# Substitutions in a nanobody designed against an archaeal HNH endonuclease

The target was an archaeal HNH endonuclease, or possibly one domain of it.

Target sequence: MSISLKQLEKAIKKSYCRESCHYKFLWDDKSLPDSAGHCRVVSLIVNDYFGGDILYSNVKGNPKWDHYWNRLDNGKEVDFTMDQFPKNVKFVKFKIISRKDVLSSKRTQKGYRILKKRLFKIL

The binder was a 118-residue nanobody (VHH), numbered here sequentially, as is the target.

Starting sequence: QVQLVETGGGLVQAGGSLRLSCATSGFTLSLYSAGWYRQAPGKERELVASINFNGITYYADSVKGRFTISRDNAKNTISLEMNSLKPDDTAVYYCNIRLGLSGDDSNWGQGTQVTVSS

Backbone model:
């Protein structure tokens, strides 16, 4: 079944929940967008549907504030969780990261399974 | 080095007002969400108010309409104006800054005591 990037983004936005968020305290702070704490899981989901590369970086001047997004085979970058950052944010040069490395943490594995299950019910 | 210093606590009668301030240094405040938490003896720390990098605010139901969070990025401060104080507001109040979305980079100040007498 073919799905567009726009359809996938809309479905992901409906699928966020506390249990898919990497840290529960981010979810509980409702001044933050629902995408906060979801960049790892969303990058895996986009990779599931569209392939390409998963990109990894961190905020310039803050190596612990990391970010994950996607680059499709046609070179288009896709970032459905960019709204968790201020508009003037700057990142260091990105690296390509494997699915294995993104899935290395139990938190990411759990969030990924949960978000995929919720997406299945919507799509 | 990231530093947070809370000030403005004290003893106040019910119905009174206090303004808490959190002086920040060692990072660019405008990039981050900030919050005030409180912890009463024997209770868990709870989020009282937060303000994100776009100025969007959140308030716990127990303080809505009485407390106002604000930020001044030029002065590197986060403030909590507390009005119509109640004895149940008695707690140590903590400033918190989200320096990363990993959670292990959450930074806390030392806290400031607020005591509201009946």
């Amino acid at each position: 079944m073919s799905i567009s990037l726009k359809q996938l983004e809309k479905a992901i936005k409906k699928s966020y929940c506390r249990e898919s968020c990497h840290y529960k305290f981010l979810w509980d702070d409702k001044s933050l967008p629902d995408s906060a704490g979801h960049c790892r899981v969303v990058s895996l989901i986009v990779n599931d549907y569209f392939g390409g590369d998963i990109l990894y970086s961190n905020v310039k001047g803050n190596p612990k504030w990391d970010h994950y997004w996607n680059r499709l085979d046609n070179g288009k970058e896709v970032d459905f969780t960019m709204d968790q950052f201020p508009k003037n944010v700057k990142f260091v040069k990105f690296k390509i990261i494997s699915r294995k490395d993104v899935l290395s943490s139990k938190r990411t594995q759990k969030g990924y399974r949960i978000l995929k299950k919720r997406l299945f019910k919507i799509l | 080095q990231v530093q947070l210093v809370e000030t403005g606590g004290g003893l106040v009668q019910a119905g009174g007002s206090l303004r808490l301030s959190c002086a920040t240094s060692g990072f660019t405040l405008s990039l981050y969400s900030a919050g005030w938490y409180r912890q009463a003896p024997g209770k868990e720390r709870e989020l009282v108010a937060s303000i994100n990098f776009n100025g969007i605010t959140y308030y716990a139901d127990s303080v809505k309409g009485r407390f106002t969070i604000s930020r001044d990025n030029a002065k590197n401060t986060i403030s909590l104006e507390m009005n119509s104080l109640k004895p149940d507001d008695t707690a140590v109040y903590y400033c918190n800054i989200r320096l990363g979305l990993s959670g292990d980079d959450s930074n806390w100040g030392q806290g400031t005591q607020v005591t509201v007498s009946s």

The site on the target was mostly loop, comprising Tyr23, Asp29 to Leu32, Val59 to Trp65 and Phe85 to Lys87, alongside helical residues including Phe25 and Leu26. All structures and outcomes are model predictions, untested by experiment. Each trial was built on and compared with the current lead, initially the starting design.

## Trial 1

Where Ser50→Ile was made in CDR2, predicted affinity fell sharply. Ser50 had hydrogen-bonded to target Asp29 and Ser31, and the variant could not be placed reliably. Isoleucine is bulkier and has no hydroxyl, so it probably suited this polar spot poorly.

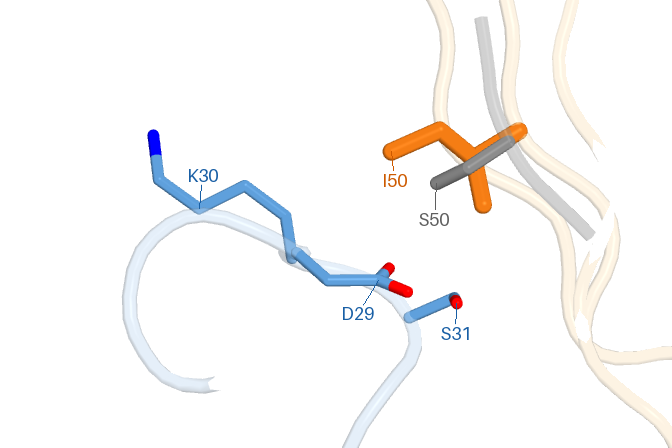
Ser50→Ile near target Asp29, Lys30 and Ser31, with the old side chain gray, the new one orange and target residues blue. The close-ups each come from a single predicted structure, whose polar contacts are dashed; some don't hold up in repeat predictions, and the text doesn't count them.

## Trial 2

Ser33→Glu + Tyr58→Thr + Leu99→Ala + Gly100→Arg greatly weakened predicted binding. Tyr58 had rested against target Lys30 and Ser31, and the Leu99 backbone had hydrogen-bonded to target Asn62. Ser33 and Gly100, which only grazed the target, received long charged side chains. Crowding was possible, but no dependable complex emerged and no single substitution could be blamed.

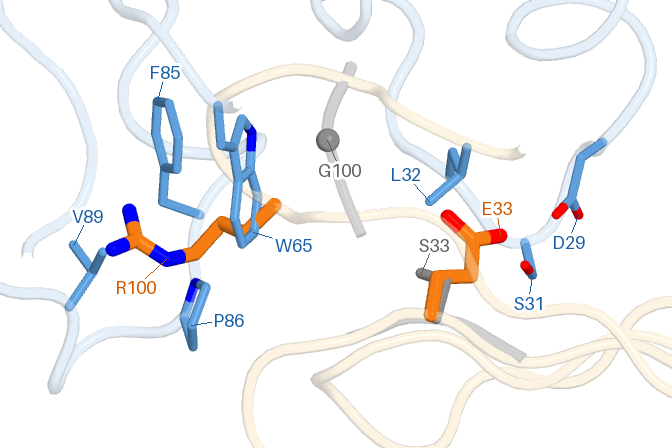
Gly100→Arg and Ser33→Glu overlaid on the earlier pose, near target Asp29, Leu32 and Trp65.

## Trial 3

The result for Ser50→Tyr was a steep deterioration in predicted binding, with no trustworthy pose. Tyrosine retains a hydroxyl but holds it beyond a large ring, presumably too far out to reproduce serine's bonds to target Asp29 and Ser31.

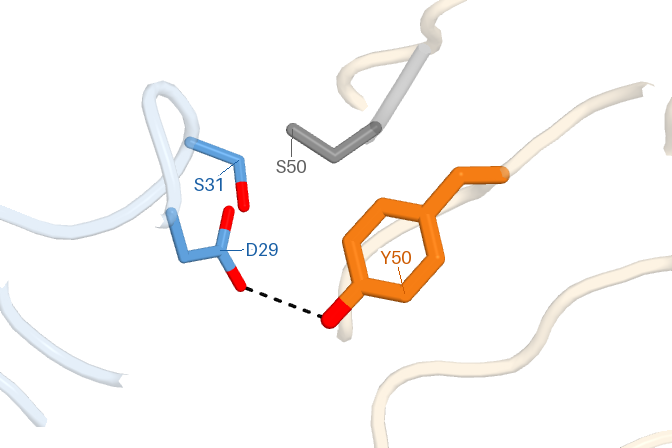
Ser50→Tyr beside target Asp29 and Ser31.

## Trial 4

With Tyr32→Asp + Ser33→Gly + Arg98→Glu + Leu99→Lys, expected affinity dropped markedly. In CDR1, Tyr32 had hydrogen-bonded to target Asn62 and lain against Trp65, while Arg98 in CDR3 had contacted target Phe25. Acidic replacements plausibly suited those aromatic neighbors poorly, although the binding mode was too uncertain to separate the four effects.

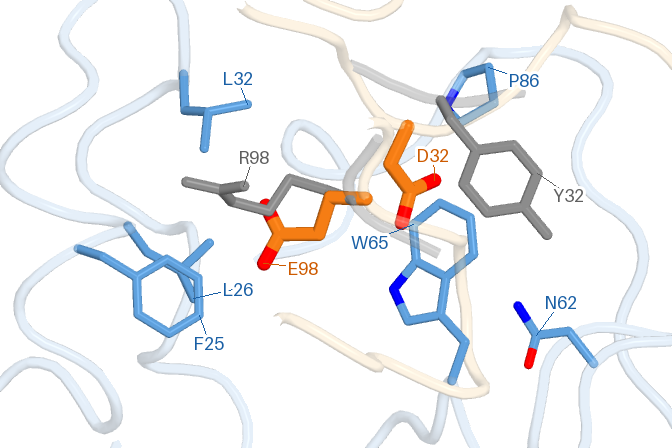
Tyr32→Asp and Arg98→Glu overlaid on the earlier pose, near target Phe25, Asn62 and Trp65.

## Trial 5

Arg98→Glu + Leu99→Ile + Ser102→Ala + Gly103→Lys in CDR3 weakened predicted binding. Glu98 still met target Phe25 but brought a negative charge close to target Asp29. Ile99 contacted target Trp65 without the former backbone bond to Asn62, and binder Tyr32 lost its packing on Trp65. Lys103 leaned on target Phe25, which Ala102 only brushed. Charge repulsion may have contributed, but was not isolated.

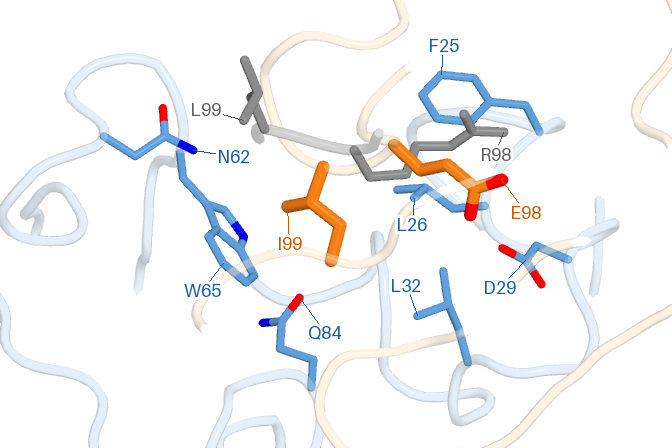
Arg98→Glu and Leu99→Ile near target Phe25, Asp29, Asn62 and Trp65.

## Trial 6

For Ser50→Glu, modelled binding deteriorated severely, and the complex could not be predicted with confidence. A longer, acidic side chain probably both crowded the position and repelled target Asp29, one of serine's hydrogen-bond partners.

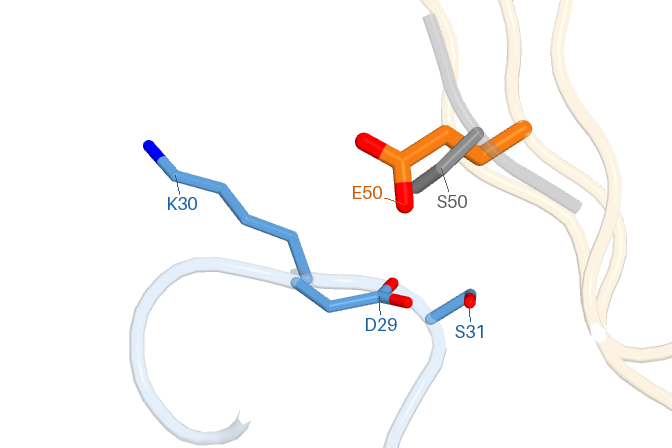
Ser50→Glu near target Asp29, Lys30 and Ser31.

## Trial 7

Where Arg98→Phe was made, predicted affinity slipped. The new ring lay against target Asp29 rather than Phe25, and added packing of binder Tyr32 on target Asn62 did not compensate. Together with the glutamate variants, this suggested that a positive charge suited the vicinity of Asp29.

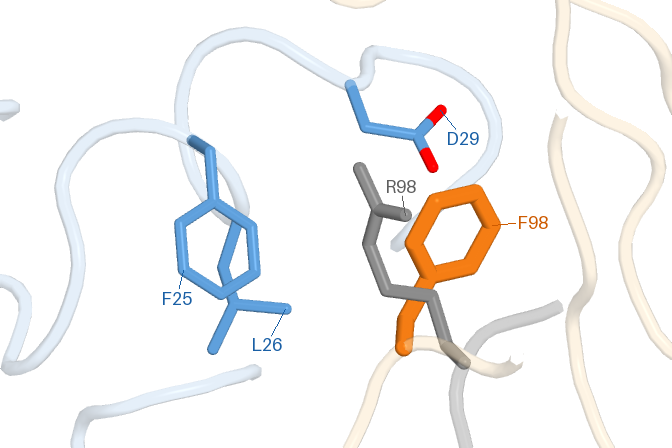
Arg98→Phe near target Phe25, Leu26 and Asp29.

## Trial 8

Leu101→Tyr in CDR3 strengthened predicted binding. Tyrosine preserved leucine's contacts with target Leu26 and Trp65, added packing against target Tyr23 and hydrogen-bonded to that residue through its own backbone. Engaging Tyr23 plausibly explained the gain, and the variant became the current lead.

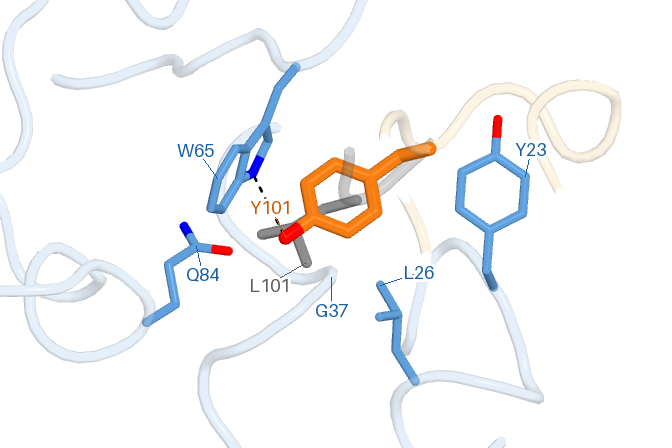
Leu101→Tyr among target Tyr23, Leu26 and Trp65.

## Trial 9

The outcome of Tyr32→Phe + Asn52→Gly + Tyr58→Phe + Ser102→Asn was much poorer predicted binding. Phe32 touched target Asn62 but lacked the hydroxyl to bond with it. Gly52 gave up a hydrogen bond to the backbone of target Ser31, Phe58 retained only target Lys30, and binder Ser33 lost a bond to target Asp29. These losses apparently outweighed new hydrogen bonds from Asn102 to target Tyr23 and Lys64.

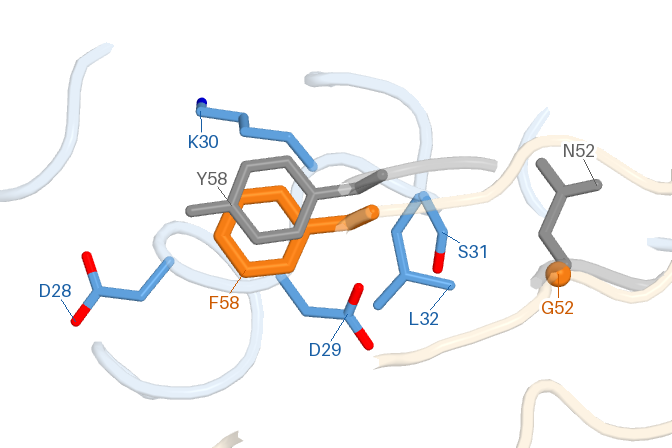
Tyr58→Phe and Asn52→Gly beside target Asp28 to Leu32.

## Trial 10

With Ser50→Asn, computed affinity fell steeply and no reliable pose was found. Even a modest polar amide could not replace the hydroxyl that bonded to target Asp29 and Ser31. Every replacement tried here was larger than serine, which pointed to limited room.

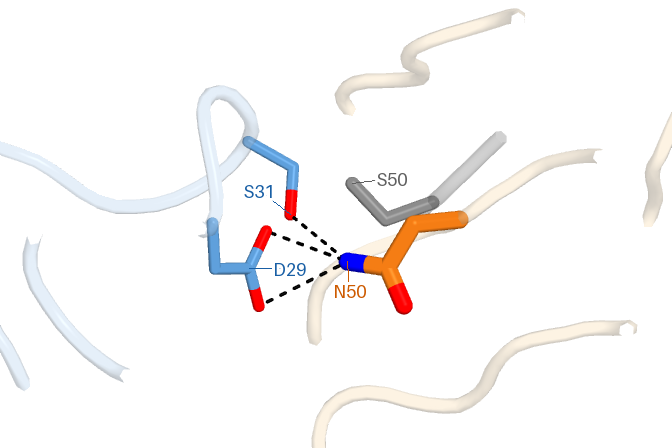
Ser50→Asn beside target Asp29 and Ser31.

## Trial 11

Gly100→Ser in CDR3 left predicted binding essentially as it was. Glycine had only skimmed target Asn62, Lys64 and Trp65, whereas serine packed against the last two. The extra contact brought no evident benefit, and the substitution was not retained.

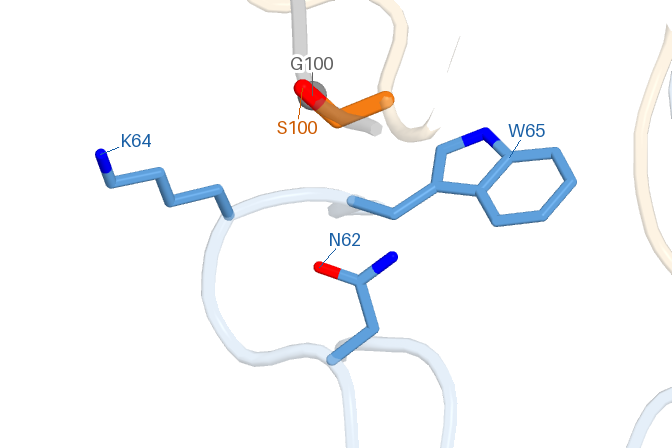
Gly100→Ser near target Asn62, Lys64 and Trp65.

## Trial 12

For Gly100→Pro, predicted binding improved, and the variant became the current lead. Proline settled against target Leu26 and Trp65. Binder Leu31 also reached Trp65, and Ser33 gained a hydrogen bond to target Ser31. Tyr101 took over from Tyr32 in bonding to target Asn62 but left Leu26, while Ile56 lost its packing on target Ser31. Unlike serine, proline offers a nonpolar ring and restricts the backbone, and either property may have helped.

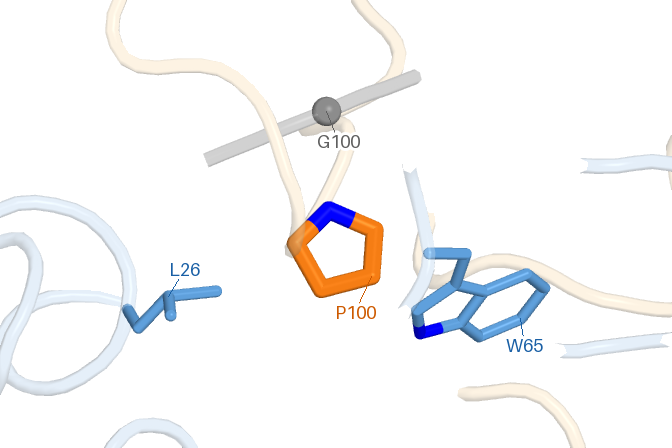
Gly100→Pro near target Leu26 and Trp65, with the old binder overlaid on the new pose.

## Trial 13

Where Phe53→Ala + Tyr58→Ala + Leu99→Arg + Tyr101→Gly was introduced, predicted affinity climbed, and all four were carried forward. Ala53 kept target Pro86 but relinquished Gln84 and Phe85. Ala58 still contacted target Lys30 and Ser31, and Arg99, like leucine, scarcely reached target Phe25.

Gly101 exchanged tyrosine's contacts with target Asn62, Lys64 and Trp65 for a backbone hydrogen bond to Tyr23, which Tyr101 had by then lost. Binder Tyr32 regained its bond to target Asn62, Asn52 added a backbone bond to target Ser31, and binder Leu31 moved from target Trp65 and Pro86 to Val59. Shedding bulk may have allowed a better fit, although this trial could not apportion the credit.

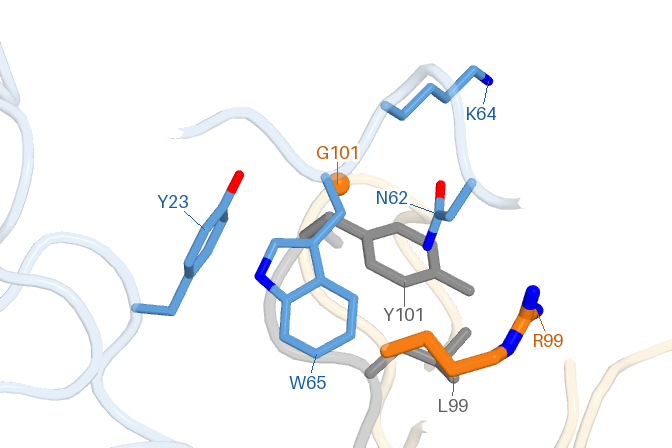
Tyr101→Gly and Leu99→Arg near target Tyr23, Asn62, Lys64 and Trp65.

## Trial 14

Gly101→Tyr weakened predicted binding. Tyrosine recovered its contacts with target Asn62, Lys64 and Trp65, but the backbone bond to Tyr23 disappeared, as did Pro100's packing on that residue. Binder Leu31 returned from target Val59 to Trp65. This reversal isolated a benefit of glycine in this background. As in trial 8, the preferred residue was the one that engaged Tyr23, suggesting that this mattered more than size.

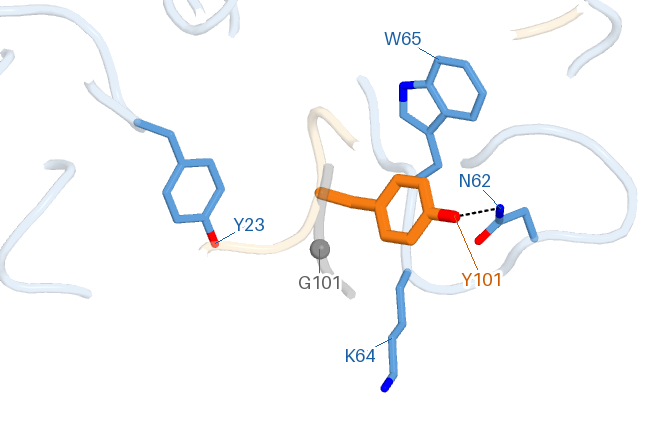
Gly101→Tyr near target Tyr23, Asn62, Lys64 and Trp65.

## Trial 15

The result for Ser33→Gly + Ile51→Ala + Asn52→Tyr + Asn54→Pro was far weaker predicted binding, without a credible pose. Ile51 had been peripheral, but Ser33 had hydrogen-bonded to target Asp29 and Ser31, Asn52 to target Ser31, and Asn54 to the backbone of target Phe85 and Lys87. Removing these polar side chains together probably dismantled much of the network.

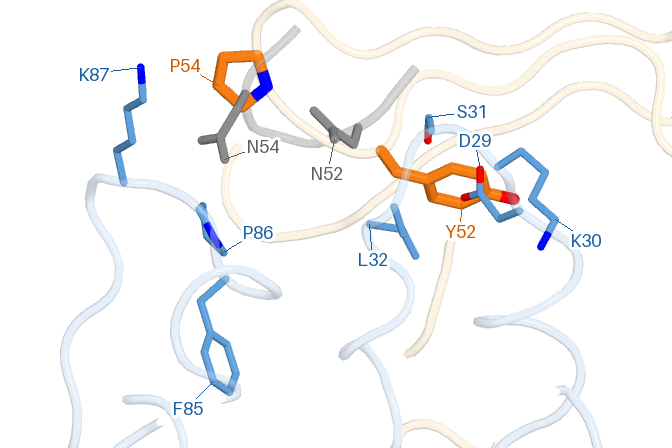
Asn52→Tyr and Asn54→Pro overlaid on the earlier pose, near target Asp29 to Leu32 and Phe85 to Lys87.

## Trial 16

With Leu31→Met + Tyr32→Arg + Ser33→Asp + Asn52→Ala, expected affinity dropped sharply and the binder's placement became uncertain. The changes affected Leu31's packing on target Val59, Tyr32's contacts with target Asn62 and Trp65, and Asn52's side-chain bond to target Ser31. Asp33 may also have repelled target Asp29, although the individual effects remained unresolved.

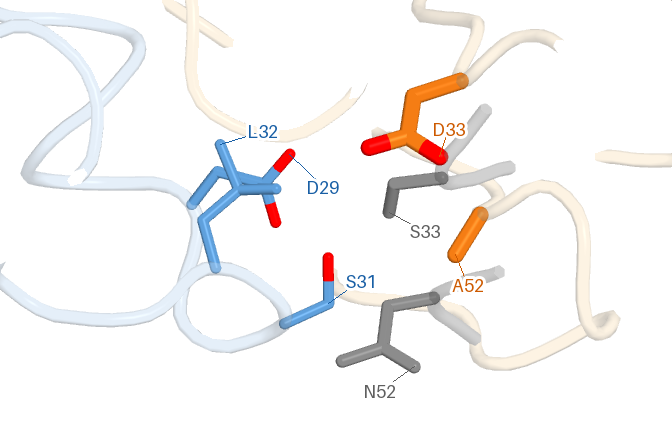
Ser33→Asp and Asn52→Ala near target Asp29, Ser31 and Leu32.

## Final design and target preferences

The best design came from trial 13 and differed from the start by Phe53→Ala + Tyr58→Ala + Leu99→Arg + Gly100→Pro + Leu101→Gly. It had a confidently modelled interface and was predicted to bind far better than the starting nanobody.

Final sequence: QVQLVETGGGLVQAGGSLRLSCATSGFTLSLYSAGWYRQAPGKERELVASINANGITAYADSVKGRFTISRDNAKNTISLEMNSLKPDDTAVYYCNIRRPGSGDDSNWGQGTQVTVSS

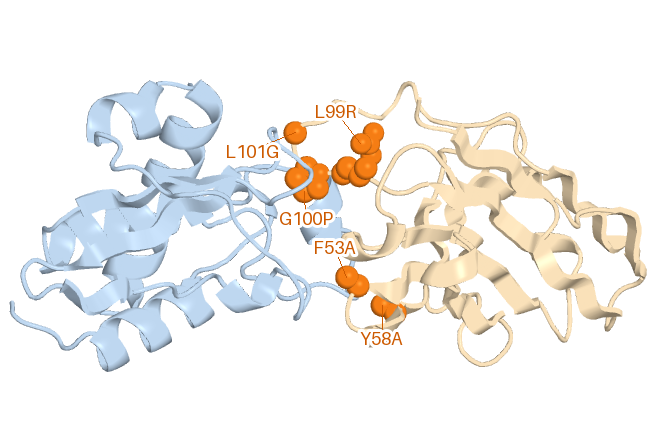
The final complex, with the target pale blue, the binder pale orange and side chains differing from the start as orange spheres.

The predictions favored small polar side chains facing target Asp29 and Ser31, most clearly binder Ser50, with support from Ser33 and Asn52. Binder Tyr32 bridged target Asn62 and Trp65, Asn54 bonded to the backbone of target Phe85 and Lys87, and Leu31 and framework Leu47 packed against target Val59 and Asp29, respectively. Several of these positions were changed only in combination or not at all, so their requirements were less certain.

In CDR3, the predictions favored Arg98 against target Phe25, Pro100 against target Tyr23 and Trp65, and, beside that proline, a glycine at 101 whose backbone could bond to Tyr23. Alanine sufficed at binder positions 53 and 58. They disfavored enlarging Ser50, placing acidic residues near target Asp29, putting phenylalanine at position 98, and trading the established hydrogen bonds for additional contacts elsewhere.